Shaping a minibinder against NADH pyrophosphatase

The starting design is a 63-residue helical minibinder modelled against NADH pyrophosphatase from the Terrabacteria group, possibly a single domain of the enzyme.

Target sequence: MIEQPGRPPRNVTSVGALVVRESSLLVVRMTYGPSQGRYMLPGGLLDPGETLDVAAAREVREETGVEARPLGIVGLRSRYDGPNTDTYILWLLEHLSGEPAGDGQENDDARYLSFVDIAQRDDVVYLVKYLATRLATGAILPHSHADDYAYQFPGSTPDSWKLFM

Starting binder sequence: SESERLTQAVQAVTGLLAAQAKMIKSPKVSKINRANVKKNYANDVKLLPKLKKELEEAIKAES

Predicted starting complex, target first:
Amino acid sequence: MIEQPGRPPRNVTSVGALVVRESSLLVVRMTYGPSQGRYMLPGGLLDPGETLDVAAAREVREETGVEARPLGIVGLRSRYDGPNTDTYILWLLEHLSGEPAGDGQENDDARYLSFVDIAQRDDVVYLVKYLATRLATGAILPHSHADDYAYQFPGSTPDSWKLFM
Amino acid sequence: SESERLTQAVQAVTGLLAAQAKMIKSPKVSKINRANVKKNYANDVKLLPKLKKELEEAIKAES
């Protein structure tokens, strides 16, 4: 790959979605990258003009066909790799409807796996095992949308300005 | 039930400890990540007796 001079370092925000149904977690099997052939969380980059909760639900829908309700932020991973920075926000969601199916592009399978199966399988990435175990023990509590907070700036709406605590 | 939830938690932690042990032995894992997984293991192994005690209490409460 030819290096392109003058490109600035990247600083991106992304979401990872913990969609829970009946002691099971929604996962996708990757078709590319270091995790190819292994299950990981649905997720992706935050798009311009959306809040993190919307991004989490959108990525779940796009990658799996599942409609899910965002419940709140449960953590983040702060990372840099050389000059590039990535903030990966972990979101808890509850299943509303739809049966998971792979998107046929970035993943070839989407399914619910029980917390026990996740811990035991060899084809699930470590992060998912770590998180599923915390979900199973009840150690994960979301920081929810504070819907009783009034927004302060002109042009802000309830959809464009959200506090999660 | 609470005992059913705790049974699943015990099983999940047991599986995680096994996966961590496998990573600690893996040549694919970097020295830094191996050290970090060892720390995770040391902390997570403490969860198991706590959860088993909670499970015993839940079974008694439900009997």
């Amino acid at each position: 790959m030819i290096e392109q001079p003058g490109r600035p370092p990247r600083n991106v925000t992304s979401v990872g979605a913990l969609v829970v149904r009946e002691s099971s977690l929604l996962v996708v099997r990757m078709t590319y990258g270091p995790s190819q052939g292994r299950y990981m969380l649905p997720g992706g980059l935050l798009d311009p003009g959306e809040t993190l909760d919307v991004a989490a639900a959108r990525e779940v829908r796009e990658e799996t066909g599942v409609e899910a309700r965002p419940l709140g932020i449960v953590g983040l991973r702060s990372r840099y790799d050389g000059p590039n920075t990535d903030t990966y926000i972990l979101w808890l969601l509850e299943h509303l409807s739809g049966e998971p199916a792979g998107d046929g592009q970035e993943n070839d399978d989407a399914r619910y796996l029980s917390f026990v199966d996740i811990a035991q399988r060899d084809d699930v990435v470590y992060l998912v095992k770590y998180l599923a175990t915390r979900l199973a023990t009840g150690a994960i509590l979301p920081h929810s949308h504070a819907d009783d907070y009034a927004y302060q700036f002109p042009g802000s709406t309830p959809d464009s300005w959200k506090l999660f605590m | 039930s609470e005992s059913e939830r705790l049974t699943q938690a015990v099983q999940a932690v047991t599986g995680l400890l096994a996966a961590q042990a496998k990573m600690i032995k893996s040549p694919k894992v970097s020295k830094i990540n191996r050290a970090n997984v060892k720390k995770n293991y040391a902390n997570d192994v403490k969860l198991l007796p706590k959860l088993k005690k909670e499970l015993e209490e839940a079974i008694k409460a439900e009997s």

All structures and changes in binding described here are computational predictions, not experimental observations.

The binder's first helix lies across a largely helical patch of the target. Its Q8 hydrogen-bonds to target S23, A9 rests against A136 and T137, Q11 meets V116, V13 meets T133, and L16 lies against K129 and T133. Farther along, K22 forms a salt bridge with target D122, while Q20 and M23 flank target Y126, with Q20 also hydrogen-bonding to it. From the binder's second helix, N40 hydrogen-bonds to Y126 and D44 pairs with target R134. This design is the first lead, and each round modifies the current lead and is compared with it.

1. K22->Q + L51->I is predicted to diminish binding, and the variant cannot be placed reliably on the target. Neutral glutamine cannot keep the salt bridge to target D122, a plausible cause. L51, in the second helix, only grazes target T137, but its part cannot be separated out.

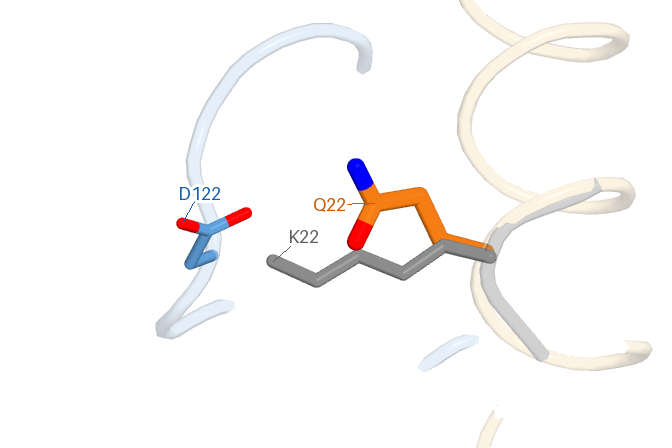
K22->Q near target D122, overlaid on the earlier pose, with the old side chain gray, the new one orange and target residues blue. In every panel, a dashed line is a polar contact in that particular model; only those that persist from model to model count as bonds in the text.

2. With Q8->I + G15->A, the modelled interface improves, and this variant becomes the current lead. I8 trades a hydrogen bond to target S23 for nonpolar contact with it, while A15 sits against target A119, which glycine hardly reached. Binder V37 and N40 also gain contact with target Y126 and Y130, respectively. Closer packing and alanine's preference for helices may both help, though neither substitution is tested alone.

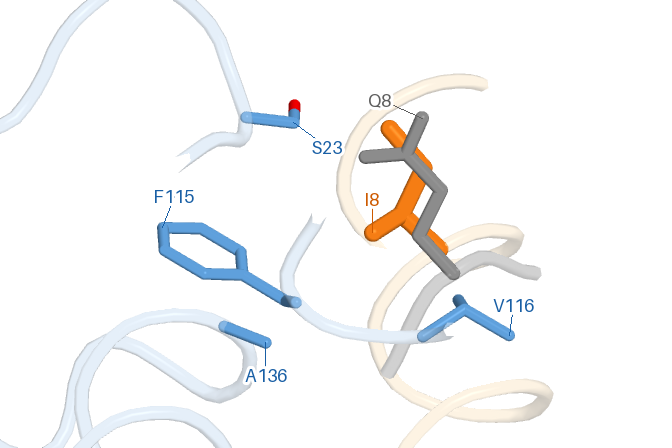
Q8->I with target S23, F115, V116 and A136.

3. A12->G makes the modelled interface deteriorate. Binder A12 lightly touches target F115, V116, A119, T133 and A136, and glycine loses touch with F115 and A136. The alanine methyl probably fills a small hollow while steadying the first helix.

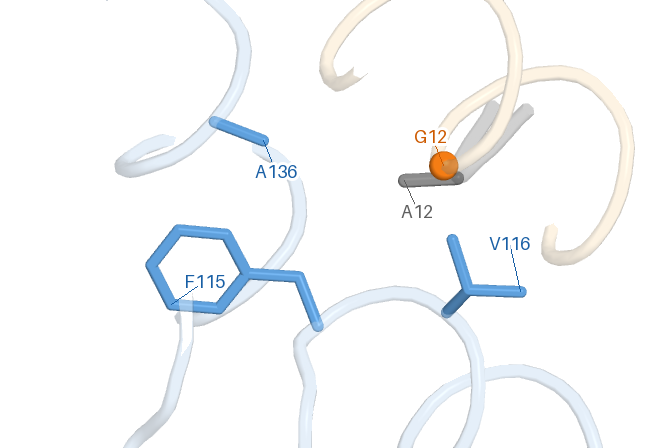
A12->G with target F115, V116 and A136.

4. Q20->R is predicted to diminish binding sharply, and no dependable pose emerges. In the lead, Q20 both lies against target Y126 and hydrogen-bonds to it. The longer, charged arginine probably cannot reproduce that close fit.

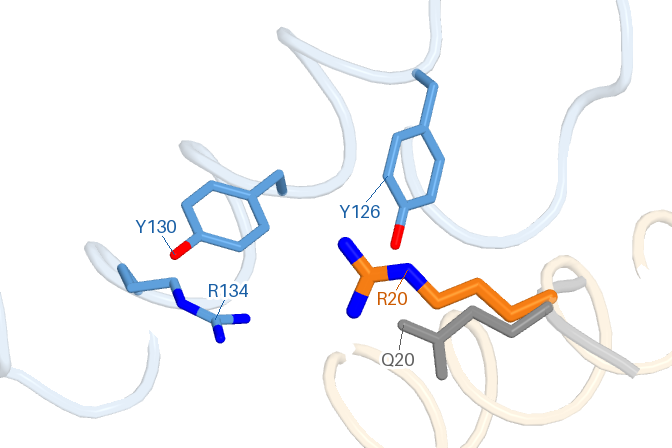
Q20->R overlaid on the earlier pose, with target Y126, Y130 and R134.

5. S26->N + K39->R is predicted to boost binding, and both substitutions are carried forward. Neither position, one in the binder's loop and one in its second helix, makes lasting contact with the target before or after. Binder N40 even loses its contact with target Y130, so the contacts do not explain the gain.

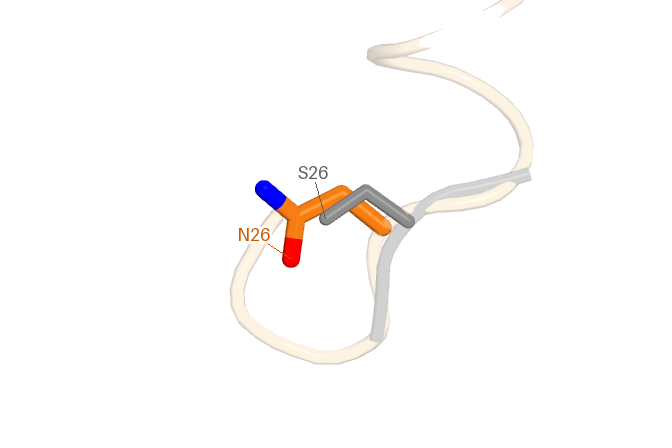
S26->N, with no target residue close enough to draw.

6. After A9->G, the modelled interface deteriorates. Alanine rests against target A136 and T137, whereas glycine only brushes A136. Binder L51 gains contact with T137, but V37 loses target Y126. As at position 12, removing a methyl likely costs both packing and helix stability.

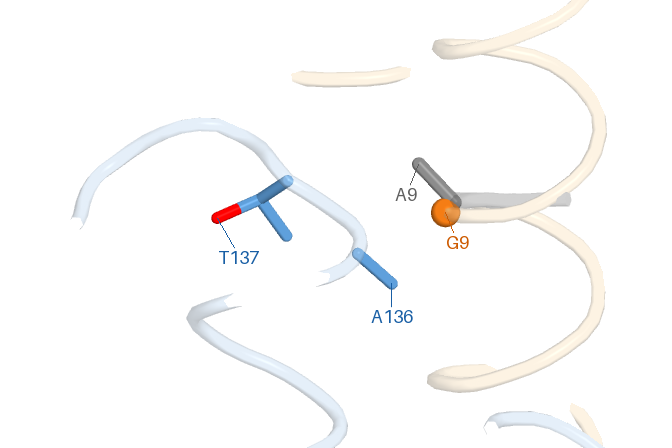
A9->G with target A136 and T137.

7. A12->W is predicted to diminish binding greatly, leaving the binder without a trustworthy placement. The hollow around target F115, V116 and A136 is probably far too shallow for an indole ring. Together with round 3, this suggests that position 12 needs a side chain, but a small one.

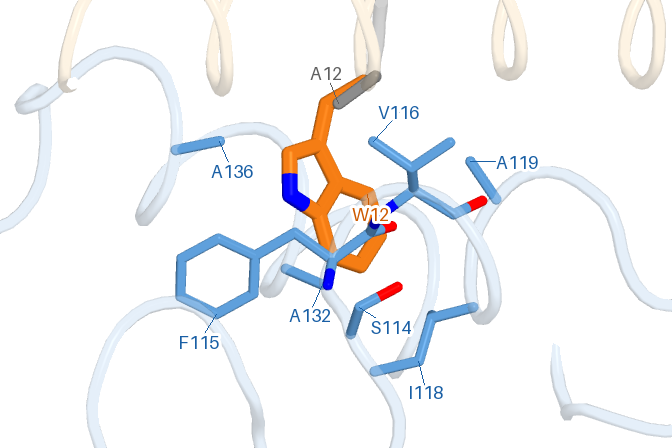
A12->W overlaid on the earlier pose, with target residues including F115, V116, A119 and A136.

8. The modelled interface deteriorates with Q11->R + K22->E. R11 keeps glutamine's contact with target V116, but E22 loses the salt bridge and brings a like charge near target D122. This echoes round 1 and points to the lysine's value, although both rounds include a second substitution.

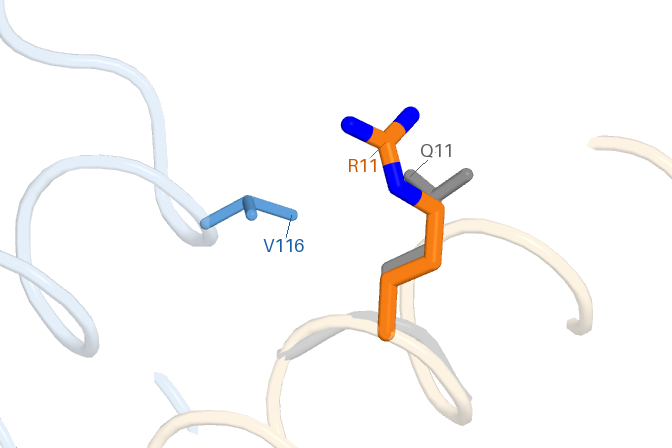
Q11->R with target V116.

9. Q20->Y brings a large drop in predicted binding, and the pose becomes uncertain. Tyrosine can form hydrogen bonds, but its rigid ring probably cannot fit where glutamine's slender side chain meets target Y126.

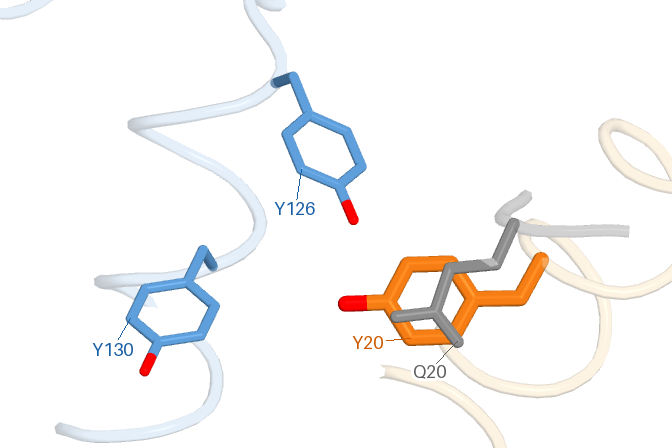
Q20->Y with target Y126 and Y130.

10. With V13->L + L51->A, the modelled interface deteriorates severely. L13 presses on target T133 and T137, which valine only skims in this lead, and binder A12 moves against target F115. A51 no longer reaches T137. The added contacts do not explain the result; leucine may crowd the interface, or shortening L51 may loosen the packing between the binder's helices.

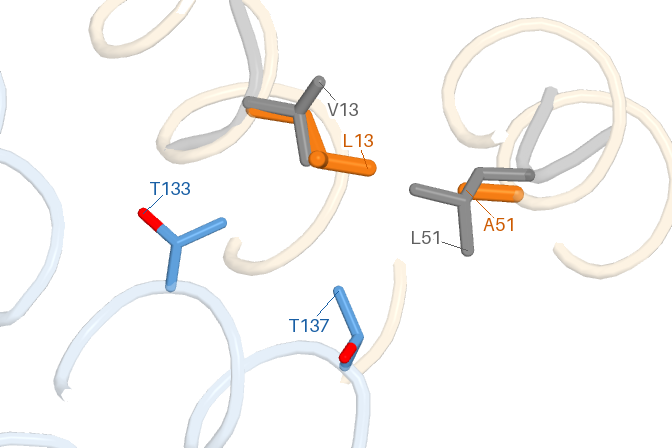
V13->L + L51->A with target T133 and T137.

11. N40->D is predicted to boost binding and gives a new current lead. Aspartate keeps the hydrogen bond to target Y126 and restores contact with target Y130, although binder D44 loses its salt bridge to target R134. A carboxylate is a strong acceptor for a tyrosine hydroxyl, so the substitution may strengthen that bond without adding bulk.

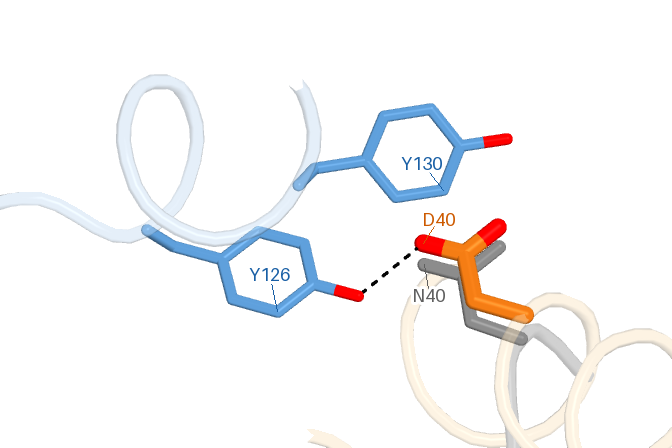
N40->D with target Y126 and Y130.

12. A9->E causes the modelled interface to deteriorate markedly. Glutamate meets target A136 as well as T137, alanine's partner in this lead, but binder V13 comes away from target T133. A long, charged side chain in this tight spot probably pays to shed its water and nudges the helix aside.

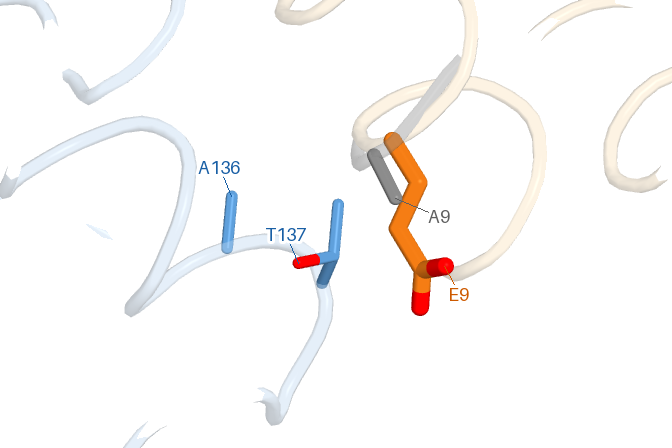
A9->E with target A136 and T137.

13. V37->Y + D40->E is predicted to diminish binding. Y37 still touches target Y126, and E40 keeps its hydrogen bond but now leans on Y126 instead of Y130. Binder L16 gains contact with Y126 as M23 loses it, and the D44 salt bridge returns. The larger side chains seem to rearrange the cluster around Y126 unfavorably, though their effects cannot be separated.

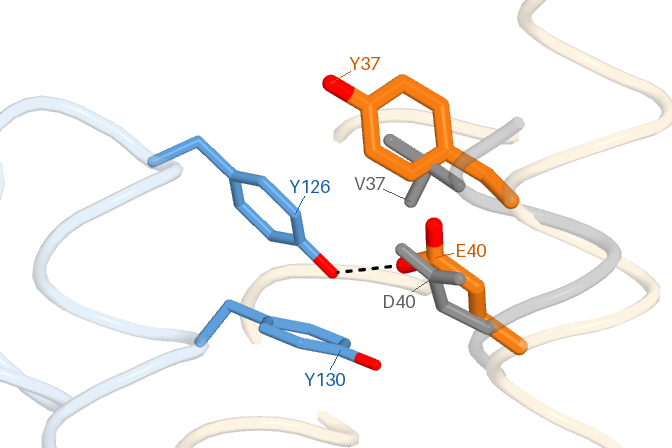
V37->Y + D40->E with target Y126 and Y130.

14. Q20->Y, now in the lead carrying D40, is again predicted to diminish binding sharply. This time there is a pose to inspect: Y20 touches target Y126 but forms no hydrogen bond to it. Binder Q11, V13 and A15 lose their contacts with target V116, T133 and A119, respectively, while the D44 salt bridge reappears. The ring seems to lever the first helix away from the target.

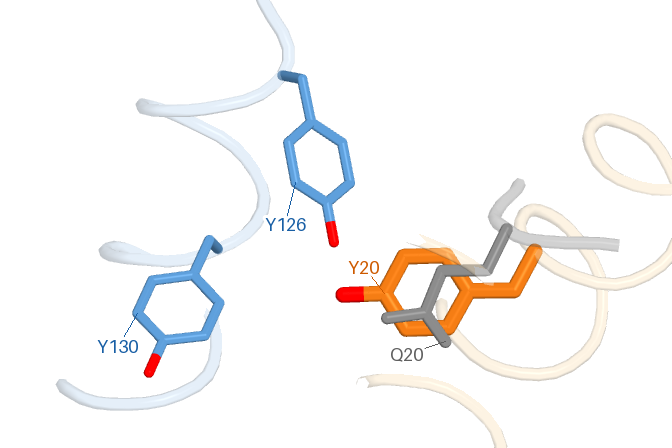
Q20->Y in the D40 background, with target Y126 and Y130.

15. Under A9->Y + A12->L, the modelled interface deteriorates greatly, and no reliable pose is found. Both alanines face the target at close range, A9 at T137 and A12 at the hollow beside F115. Enlarging them likely prevents the helix from seating, consistent with rounds 7 and 12.

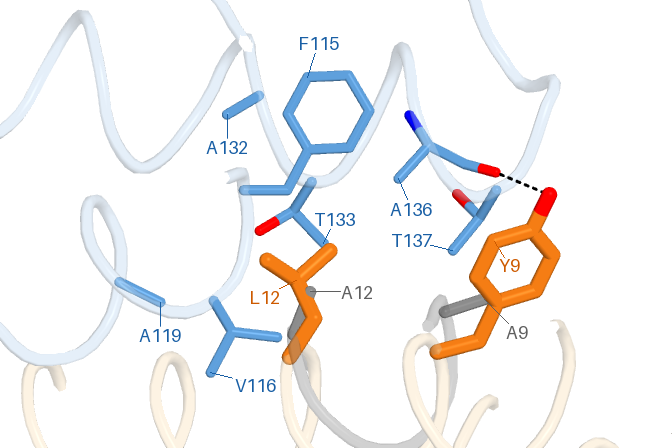
A9->Y + A12->L with target residues including F115, V116, A136 and T137.

16. Q11->T + L16->N is predicted to diminish binding steeply, with the binder's placement left unresolved. Shorter threonine may not reach target V116, and polar asparagine is a poor replacement for leucine against target T133 and the hydrocarbon stem of K129. Both also favor helices less than the residues they replace, so either could contribute.

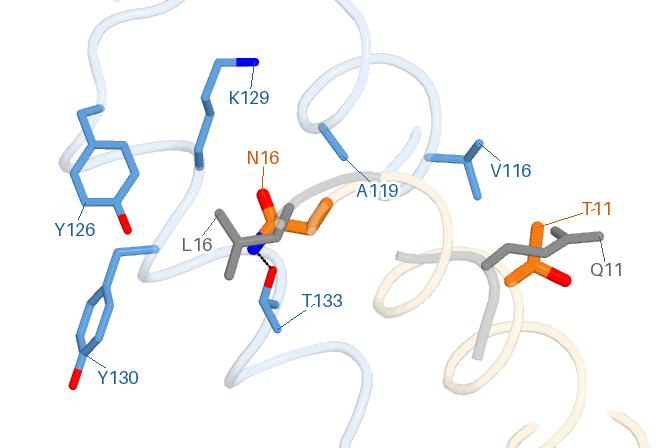
Q11->T + L16->N with target residues including V116, K129 and T133.

The best design overall is the lead from round 11, which carries Q8->I + G15->A + S26->N + K39->R + N40->D.

Final binder sequence: SESERLTIAVQAVTALLAAQAKMIKNPKVSKINRANVKRDYANDVKLLPKLKKELEEAIKAES

Its predicted binding is far better than the starting design's, and its interface is modelled with confidence. In this model, binder R5 also hydrogen-bonds to the backbone of target T137, and A15 reaches target Q120 as well as A119.

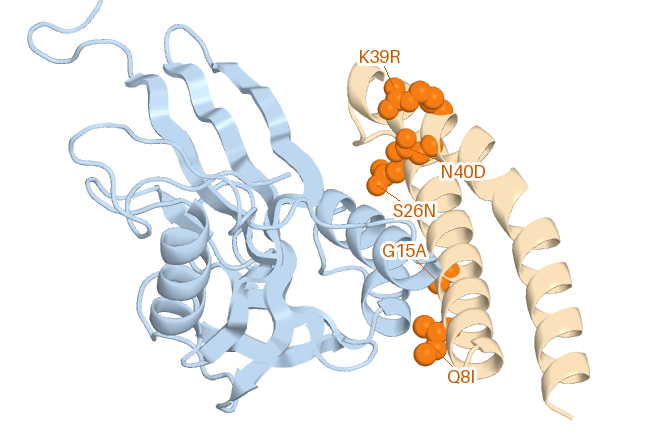
The final complex, with the target pale blue, the binder pale orange and the side chains that differ from the start shown as orange spheres.

For this target, the predictions favor a helix that lies close to the surface, with alanine at binder positions 9 and 12. Glycine appears to give too little there, and larger side chains too much. Nonpolar I8 and A15, favored as a pair, cover target S23 and A119. Around target Y126, the predictions favor glutamine at 20 and aspartate at 40 as hydrogen-bond partners, with M23 and V37 supplying nonpolar contact. They also support keeping Q11 at target V116, V13 at T133, L16 at K129 and T133, and a positive K22 opposite D122, though that evidence comes from paired substitutions.

The changes to avoid are bulk or negative charge at the close-set alanines, arginine or tyrosine at position 20, and probably larger side chains at 37 and 40. The salt bridge to target R134 appears dispensable, and extra contacts do not reliably improve predicted binding, particularly when they come at the expense of the first helix's fit.